Reading a binder for the flagellar regulator FlhC, one edit at a time

The target is FlhC from Pseudomonadota, a transcriptional regulator that works with its partner FlhD to switch on the genes for building flagella. The binder is a minibinder of 68 residues. Nobody has measured binding here: the structures and the outcomes alike are computed by a model.

Target sequence: MRITDDRYTRDRLKFDLAFRLIRHEARTGTIRSWTGLSDDRIRKLFRSYVQHLGAADVRRHRGKPPRQAAYFLRNALLRRQSSGLASILCQYGLLESSDSSQPGTPERLRWAELFCVAWETFLQEYGRPQLGFEHACFLRRALERQRELALDNCSMCGALLVVPAFGRRPAGCCFCGDAPLEPAAT
Starting binder sequence: NLSHKIFNFELPNGNIRVYFWFYKDGEVKKIVEYEILRAKENISNKELRKIIRKLFKEDKKEFEKEVQ

This is the structural model for those sequences.
């Protein structure tokens, strides 16, 4: 016997989340690890989504995820957007949570839905940012691990910033500094 | 146990949205929001940080009074 409507509701939530992630151009691995759906089911959902969009399909891998965490700090615009994204993730409590929950569990689904809300908030604030959904996933993991990136406060304006985990501290920040932030050691 | 976070967001029009989040014992208790009209007022970065510092000082004082 199924445990009632809870299992049916959870399966519905998995499909709804999968479509939401497809709309955000998430990679198949992300969708699988969050929803617990099989690759075959994800591929079928993706094909269904693409057919409803017609020929103007704009698919996965928009803004390839970075190979290096330094991407988020490449220029002043990316520093501002990365710090804004990290601030939204912080406001939603997504930088403190672990993603060790099993795929498709209620805890994982709630976490993933909250992550989608944070991403949609970022899109609403920035319109057409240079960062994509998979960049947001990468940034969250990088900030959790704190091996290459960390959070810090600007000594001048106090704003929360994405900074290198080690190395130099630039004067000012991407919001309040007199010049664009660049690595001092060139 | 009082703490805070400051968040700056550069909007597409060039304005800066600023949040002050005030915590007591690890829980958020007060949020204050401003939008600084940097684009229309030609606010320099130096003036921007002065404005943020002044607003924060005032709101921090007010928060401390409210939780005392």
């Amino acid at each position: 016997m199924r445990i009632t409507d809870d299992r049916y509701t959870r399966d519905r939530l998995k499909f709804d989340l999968a479509f939401r992630l497809i709309r955000h151009e998430a990679r198949t691995g992300t969708i699988r690890s969050w929803t617990g759906l099989s690759d075959d089911r994800i591929r079928k959902l993706f094909r269904s989504y693409v057919q409803h969009l017609g020929a103007a399909d704009v698919r996965r891998h928009r803004g390839k995820p970075p190979r290096q965490a330094a991407y988020f700090l490449r220029n002043a615009l990316l520093r501002r957007q990365s710090s804004g994204l990290a601030s939204i993730l912080c406001q939603y409590g997504l930088l403190e949570s672990s993603d060790s929950s099993q795929p498709g569990t209620p805890e994982r689904l709630r976490w993933a839905e909250l992550f989608c809300v944070a991403w949609e908030t970022f899109l609403q604030e920035y319109g057409r940012p240079q960062l994509g959904f998979e960049h947001a996933c990468f940034l969250r993991r990088a900030l959790e691990r704190q091996r290459e990136l960390a959070l810090d406060n600007c000594s001048m304006c106090g704003a929360l910033l994405v900074v290198p985990a080690f190395g130099r501290r630039p004067a000012g920040c991407c919001f309040c500094g007199d010049a664009p932030l660049e690595p001092a050691a060139t | 146990n009082l703490s805070h976070k400051i968040f700056n967001f550069e909007l597409p029009n060039g304005n800066i949205r600023v949040y002050f989040w005030f915590y007591k014992d690890g829980e958020v208790k007060k949020i204050v929001e401003y939008e600084i009209l940097r684009a229309k007022e030609n606010i320099s970065n130096k003036e921007l940080r002065k404005i943020i510092r002044k607003l924060f000082k005032e709101d921090k004082k007010e928060f401390e009074k409210e939780v005392q």

The site on the target combines helix, strand and loop. Helices supply Leu77, Arg80, Gly84, Ser87, Ile88, Cys90, Gln91, Glu125 and Tyr126; a strand supplies Gly158, Ala159 and Leu160; loops supply Gly127, Met156, Cys157 and the run from Phe175 to Asp178. Much of this surface is nonpolar, with charges at Arg80, Glu125 and Asp178.

In the starting model, the binder's first strand lies along this site from Lys5 to Glu10, and the backbone of Ile6 hydrogen-bonds with the backbone of the target's Leu160. Pro12 follows in a loop, Arg17 and Trp21 reach over from the second strand, and Asn45, Arg49 and Arg53 contribute from the helix. Each step below makes one edit to the incumbent, the best design so far.

Step 1. R49L swaps a long, positively charged side chain on the binder's helix for a nonpolar one. What happens to predicted affinity?
Prediction: it is far lower, and the incumbent stays. Arg49 packs against the target's Met156 and Cys176, hydrogen-bonds to the backbone of Cys176 and forms a salt bridge with Asp178. With Leu49 the model finds no placement it trusts, so there are no new contacts to read. A likely reason is that leucine can supply neither the charge nor the hydrogen bond.

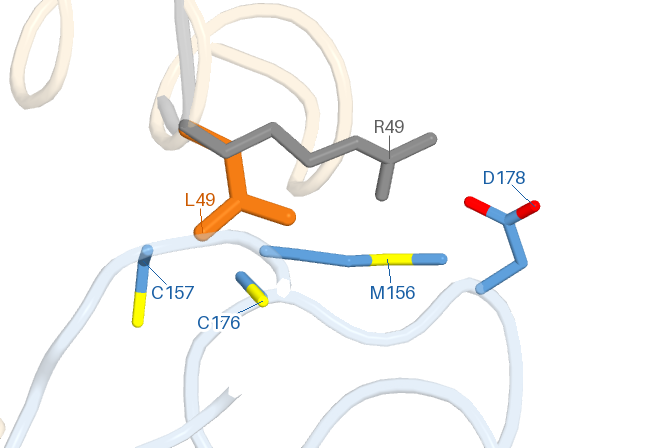
Close-up of R49L laid onto the earlier design's pose, with the old side chain gray, the new one orange and the target's Met156, Cys157, Cys176 and Asp178 blue. Here and below, any dashes link polar atoms that lie close in one sampled model; the text follows the consensus of the predictions, so the two can differ.

Step 2. R17K, on the second strand, exchanges one positively charged residue for another. Is keeping the charge enough?
Prediction: the edit is very harmful, and Arg17 stays. In the incumbent, Arg17 forms a salt bridge with the target's Glu125. The lysine version has no reliable pose, so whether that pairing survives cannot be seen. Since both residues are positive, charge alone does not account for the drop; the difference in size and shape between the two side chains may matter.

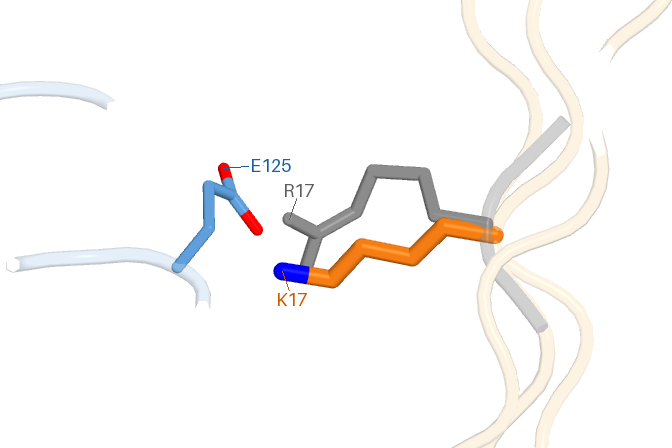
Close-up of R17K laid onto the earlier design's pose, with the target's Glu125.

Step 3. N45D changes a neutral helix residue into a negatively charged one of similar size. Does the design rank higher or lower?
Prediction: it ranks far lower, so Asn45 is kept. Asn45 packs on the target's Cys176 and Gly177 and hydrogen-bonds to the backbone of Gly177. Asp45 leaves the model without a dependable interface. The added negative charge probably fits poorly in a region that already holds the target's Asp178.

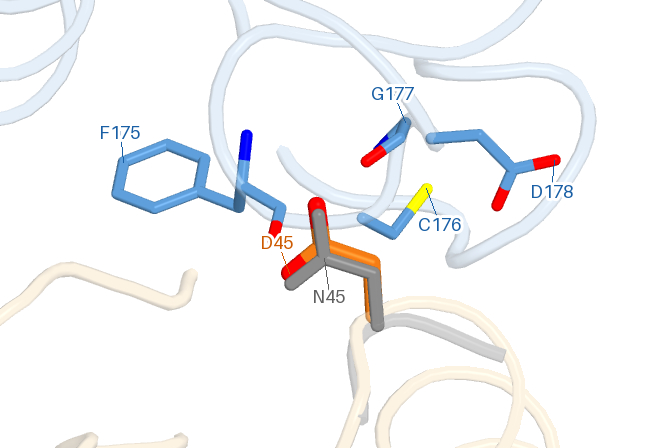
Close-up of N45D laid onto the earlier design's pose, with the target's Phe175, Cys176, Gly177 and Asp178.

Step 4. L48V trims a nonpolar helix residue to a slightly smaller one. How much does so modest an edit change?
Prediction: a great deal, as predicted binding is far weaker and Leu48 remains. Leu48 only grazes the target's Phe175, and Val48 yields no pose worth reading. So slight a contact does not explain so large a loss, and the cause stays open.

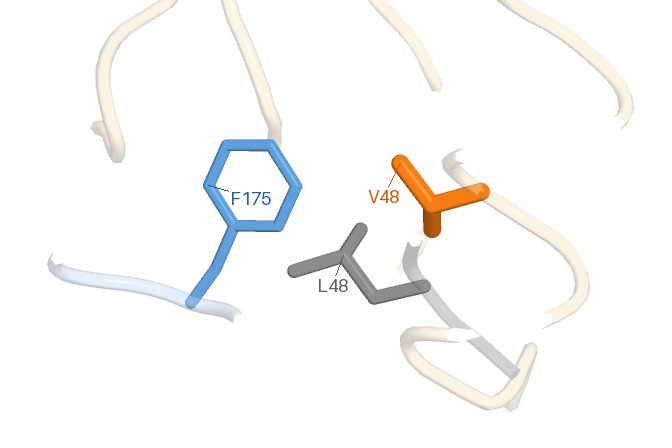
Close-up of L48V, with the target's Phe175.

Step 5. F9V replaces an aromatic residue in the first strand with a much smaller nonpolar one. Can valine stand in for phenylalanine?
Prediction: no; predicted affinity decreases sharply, and the incumbent holds. Phe9 packs on the target's Gly84, Ser87, Ile88 and Tyr126. With Val9 the model no longer settles on a binding arrangement. Valine is nonpolar too, so the missing bulk and aromatic ring are the likelier reason.

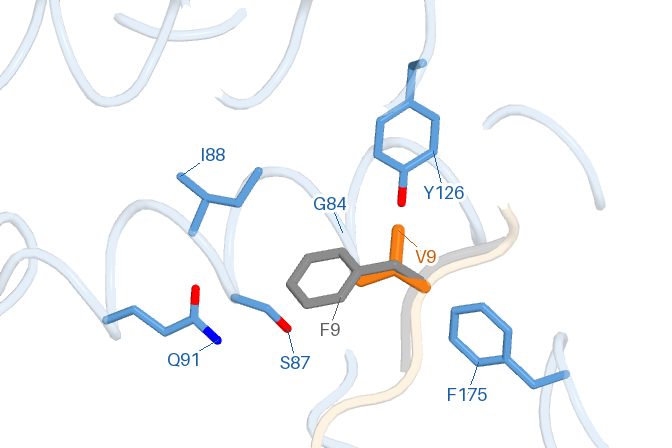
Close-up of F9V laid onto the earlier design's pose, with the target's Gly84, Ser87, Ile88, Gln91, Tyr126 and Phe175.

Step 6. R53Q gives up a positive charge on the helix for a neutral, polar side chain. Does the design suffer?
Prediction: it does not; predicted affinity is higher, and Gln53 is carried forward. Arg53 packs on the target's Met156 and hydrogen-bonds to its backbone. Gln53 keeps the hydrogen bond but loses the packing, and Asn45 no longer packs on Gly177. The contacts therefore do not explain the gain, though they show no salt bridge at Arg53 that the edit would sacrifice.

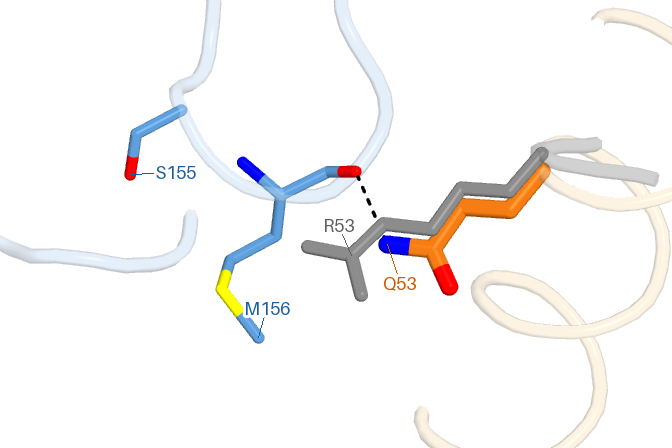
Close-up of R53Q, with the target's Ser155 and Met156.

Step 7. R17K returns, now in an incumbent that carries Gln53. Does the new background make lysine acceptable?
Prediction: predicted binding is again far weaker, and Arg17 stays. The salt bridge between Arg17 and the target's Glu125 is again what the edit puts at stake, and again no credible pose emerges with Lys17. The repeat suggests that a positive charge by itself is not sufficient here.

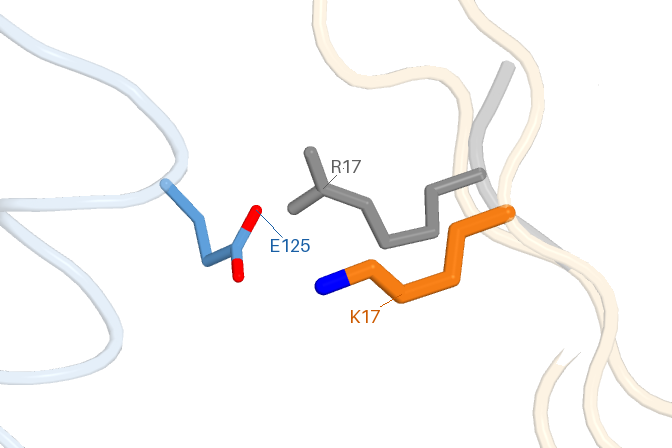
Close-up of R17K laid onto the earlier design's pose, with the target's Glu125.

Step 8. Y19V puts a small nonpolar residue in place of a large aromatic one on the second strand. Is the lost bulk missed?
Prediction: apparently not, since the edit is predicted to be helpful, and Val19 joins the incumbent. Tyr19 makes only marginal contact with the target's Gln91 and Glu125; Val19 keeps a faint touch on Gln91 alone. There was little to lose, but these contacts do not say where the improvement comes from.

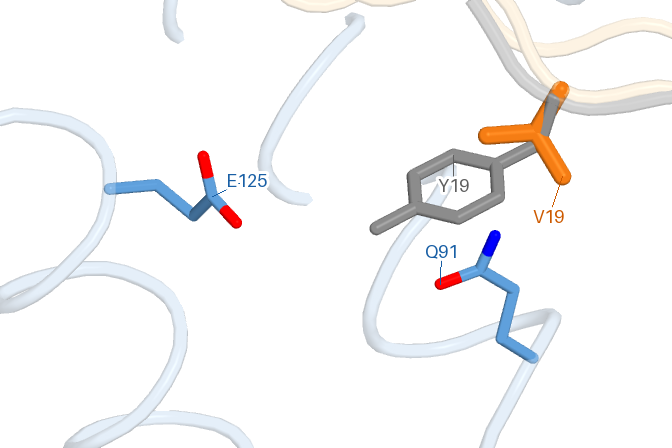
Close-up of Y19V, with the target's Gln91 and Glu125.

Step 9. N8Q lengthens a polar side chain in the first strand without adding charge. Does the extra reach pay off?
Prediction: predicted affinity is lower, though not drastically, and Asn8 remains. Both Asn8 and Gln8 pack on the target's Ala159 and Phe175. Elsewhere, the binder's Ile52 stops packing on Cys157. A longer side chain that is still polar may suit these nonpolar neighbors less well.

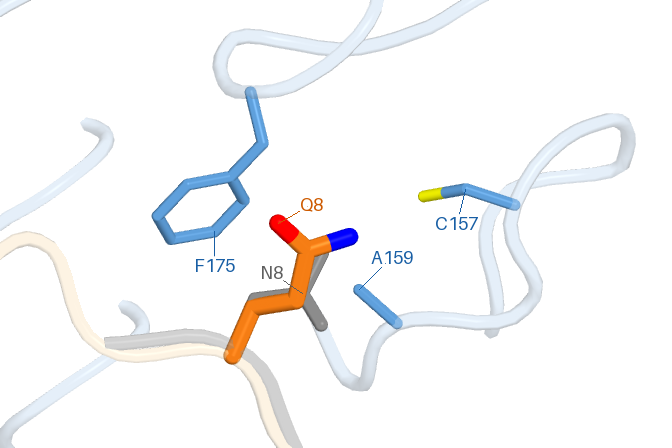
Close-up of N8Q, with the target's Cys157, Ala159 and Phe175.

Step 10. E10S turns a negatively charged residue of the first strand into a small, neutral one. Can the interface spare the charge?
Prediction: the design ranks far lower, and Glu10 is retained. Glu10 packs on the target's Arg80 and forms a salt bridge with it. Once serine is there, the model loses confidence in any pose. Serine has no charge to offer Arg80, which is the probable reason.

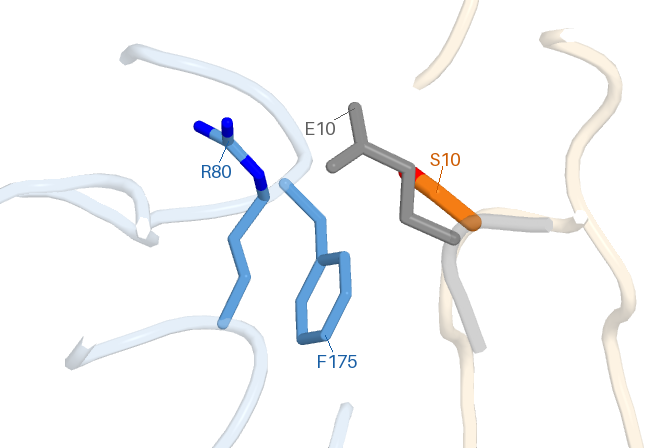
Close-up of E10S laid onto the earlier design's pose, with the target's Arg80 and Phe175.

Step 11. N8L revisits position 8, this time with a nonpolar side chain. Does it fare differently from glutamine?
Prediction: yes, predicted binding is stronger, and Leu8 is carried forward. Leu8 packs on the same two target residues as Asn8, Ala159 and Phe175, so the list of contacts does not change. What differs is polarity, and a nonpolar side chain probably suits these two neighbors better.

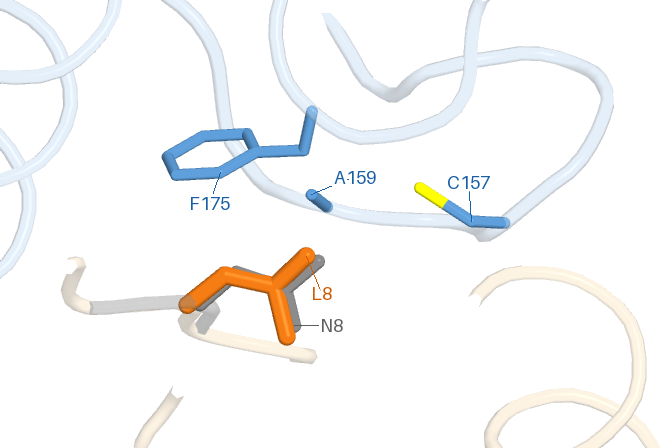
Close-up of N8L, with the target's Cys157, Ala159 and Phe175.

Step 12. R49G removes the whole side chain at position 49. How does the present incumbent take it?
Prediction: the edit is harmless, with predicted affinity about the same, and Arg49 stays. In this incumbent Arg49 packs on the target's Met156 and Cys176 and hydrogen-bonds to the backbone of Cys176. Gly49 barely reaches Cys157 and Cys176. Asn45 gains packing on Phe175 while Leu11 loses its packing on Glu125, and the new contact may offset part of the loss.

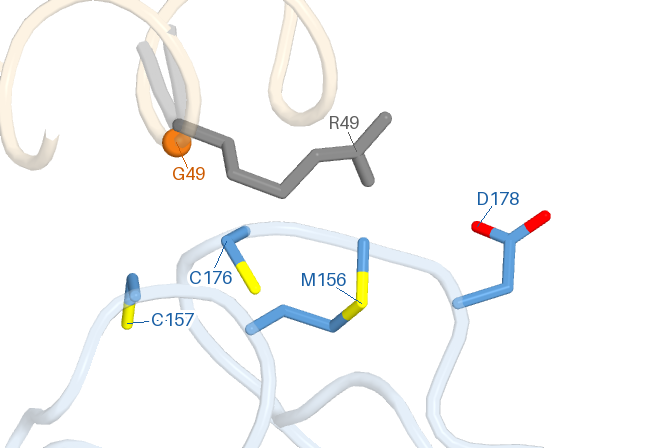
Close-up of R49G, with the target's Met156, Cys157, Cys176 and Asp178.

Step 13. P12H places a polar, aromatic ring in the loop after the first strand. Does the design move up or down?
Prediction: neither, as it ranks level with the incumbent, which keeps Pro12. Pro12 packs on the target's Tyr126. His12 packs on Tyr126 and Gly127, and its backbone hydrogen-bonds with the backbone of Glu125. Asn45 gains packing on Phe175 but loses its hydrogen bond to Gly177, and Phe9 lets go of Tyr126. Gains and losses seem to cancel.

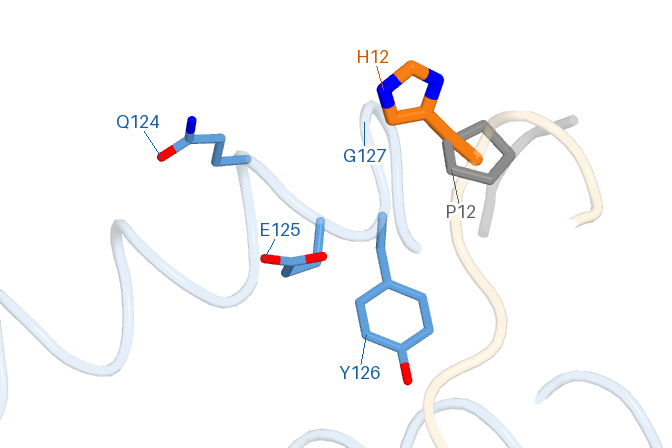
Close-up of P12H, with the target's Gln124, Glu125, Tyr126 and Gly127.

Step 14. W21Y trades one aromatic residue for a smaller one on the second strand. Does the difference in size count?
Prediction: hardly, for predicted affinity stays about where it was, and Trp21 is kept. Both side chains pack on the target's Gln91, and with Tyr21 in place Arg49 also forms a salt bridge with Asp178. An aromatic ring of either size appears to serve here.

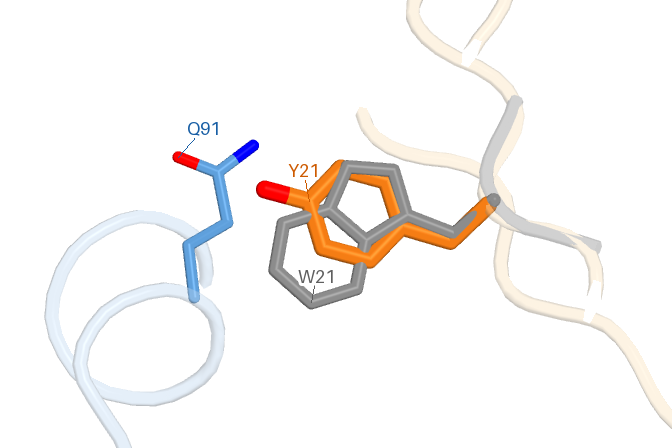
Close-up of W21Y, with the target's Gln91.

Step 15. R49V tests a compact nonpolar residue at position 49. Is it closer to leucine or to glycine in its effect?
Prediction: closer to glycine, with no real change in predicted affinity, and Arg49 remains. Val49 packs on the target's Met156 and Cys176 as Arg49 does, but the hydrogen bond to Cys176 goes, as does the one from Asn45 to Gly177. The retained packing may compensate for some of this.

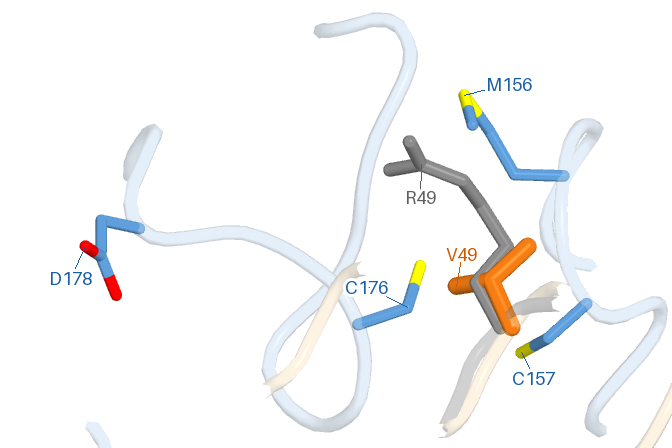
Close-up of R49V, with the target's Met156, Cys157, Cys176 and Asp178.

The best design overall is therefore the start plus R53Q, Y19V and N8L, and it is predicted to bind far more strongly than the start.

Final binder sequence: NLSHKIFLFELPNGNIRVVFWFYKDGEVKKIVEYEILRAKENISNKELRKIIQKLFKEDKKEFEKEVQ

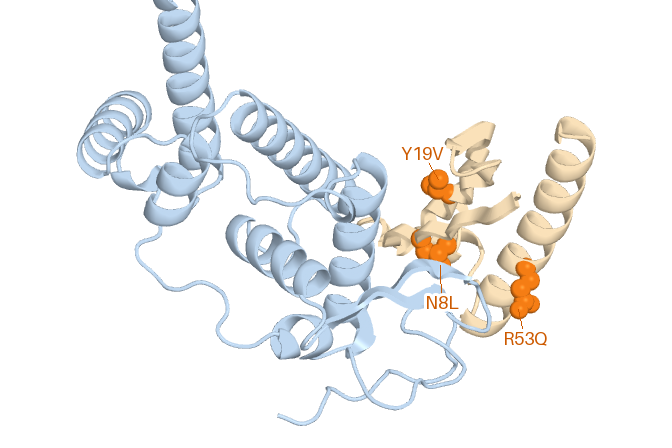
The whole final complex, with the target pale blue, the binder pale orange and the side chains that differ from the start shown as orange spheres.

What does this target want from a binder? The predictions favor a first strand that meets its nonpolar surface with matching side chains: a large aromatic at position 9, against Gly84, Ser87, Ile88 and Tyr126, and leucine at position 8, against Ala159 and Phe175, where glutamine does worse. Lys5, Ile6 and Phe7 also make contacts there, but no edit tests them.

Charges need their partners. Glutamate at position 10 faces Arg80, and losing that charge is predicted to be costly. Arginine at position 17 faces Glu125, and lysine fails to replace it in both backgrounds tried.

On the helix, the predictions favor a neutral asparagine at position 45, near Gly177, over aspartate. They also favor leucine at 48 over valine, for reasons the contacts leave unclear, and glutamine at 53 over arginine. Position 49 is less settled: leucine is very harmful in the starting design, while glycine and valine are harmless in the later one. Either the background or the side chain could be responsible, since leucine is not retried.

Elsewhere there is more freedom. Position 21 accepts tryptophan or tyrosine, position 12 accepts proline or histidine, and position 19 does better with valine than with tyrosine. The main things to avoid are shrinking the aromatic at 9, dropping the charge at 10, swapping the arginine at 17 and adding a negative charge at 45.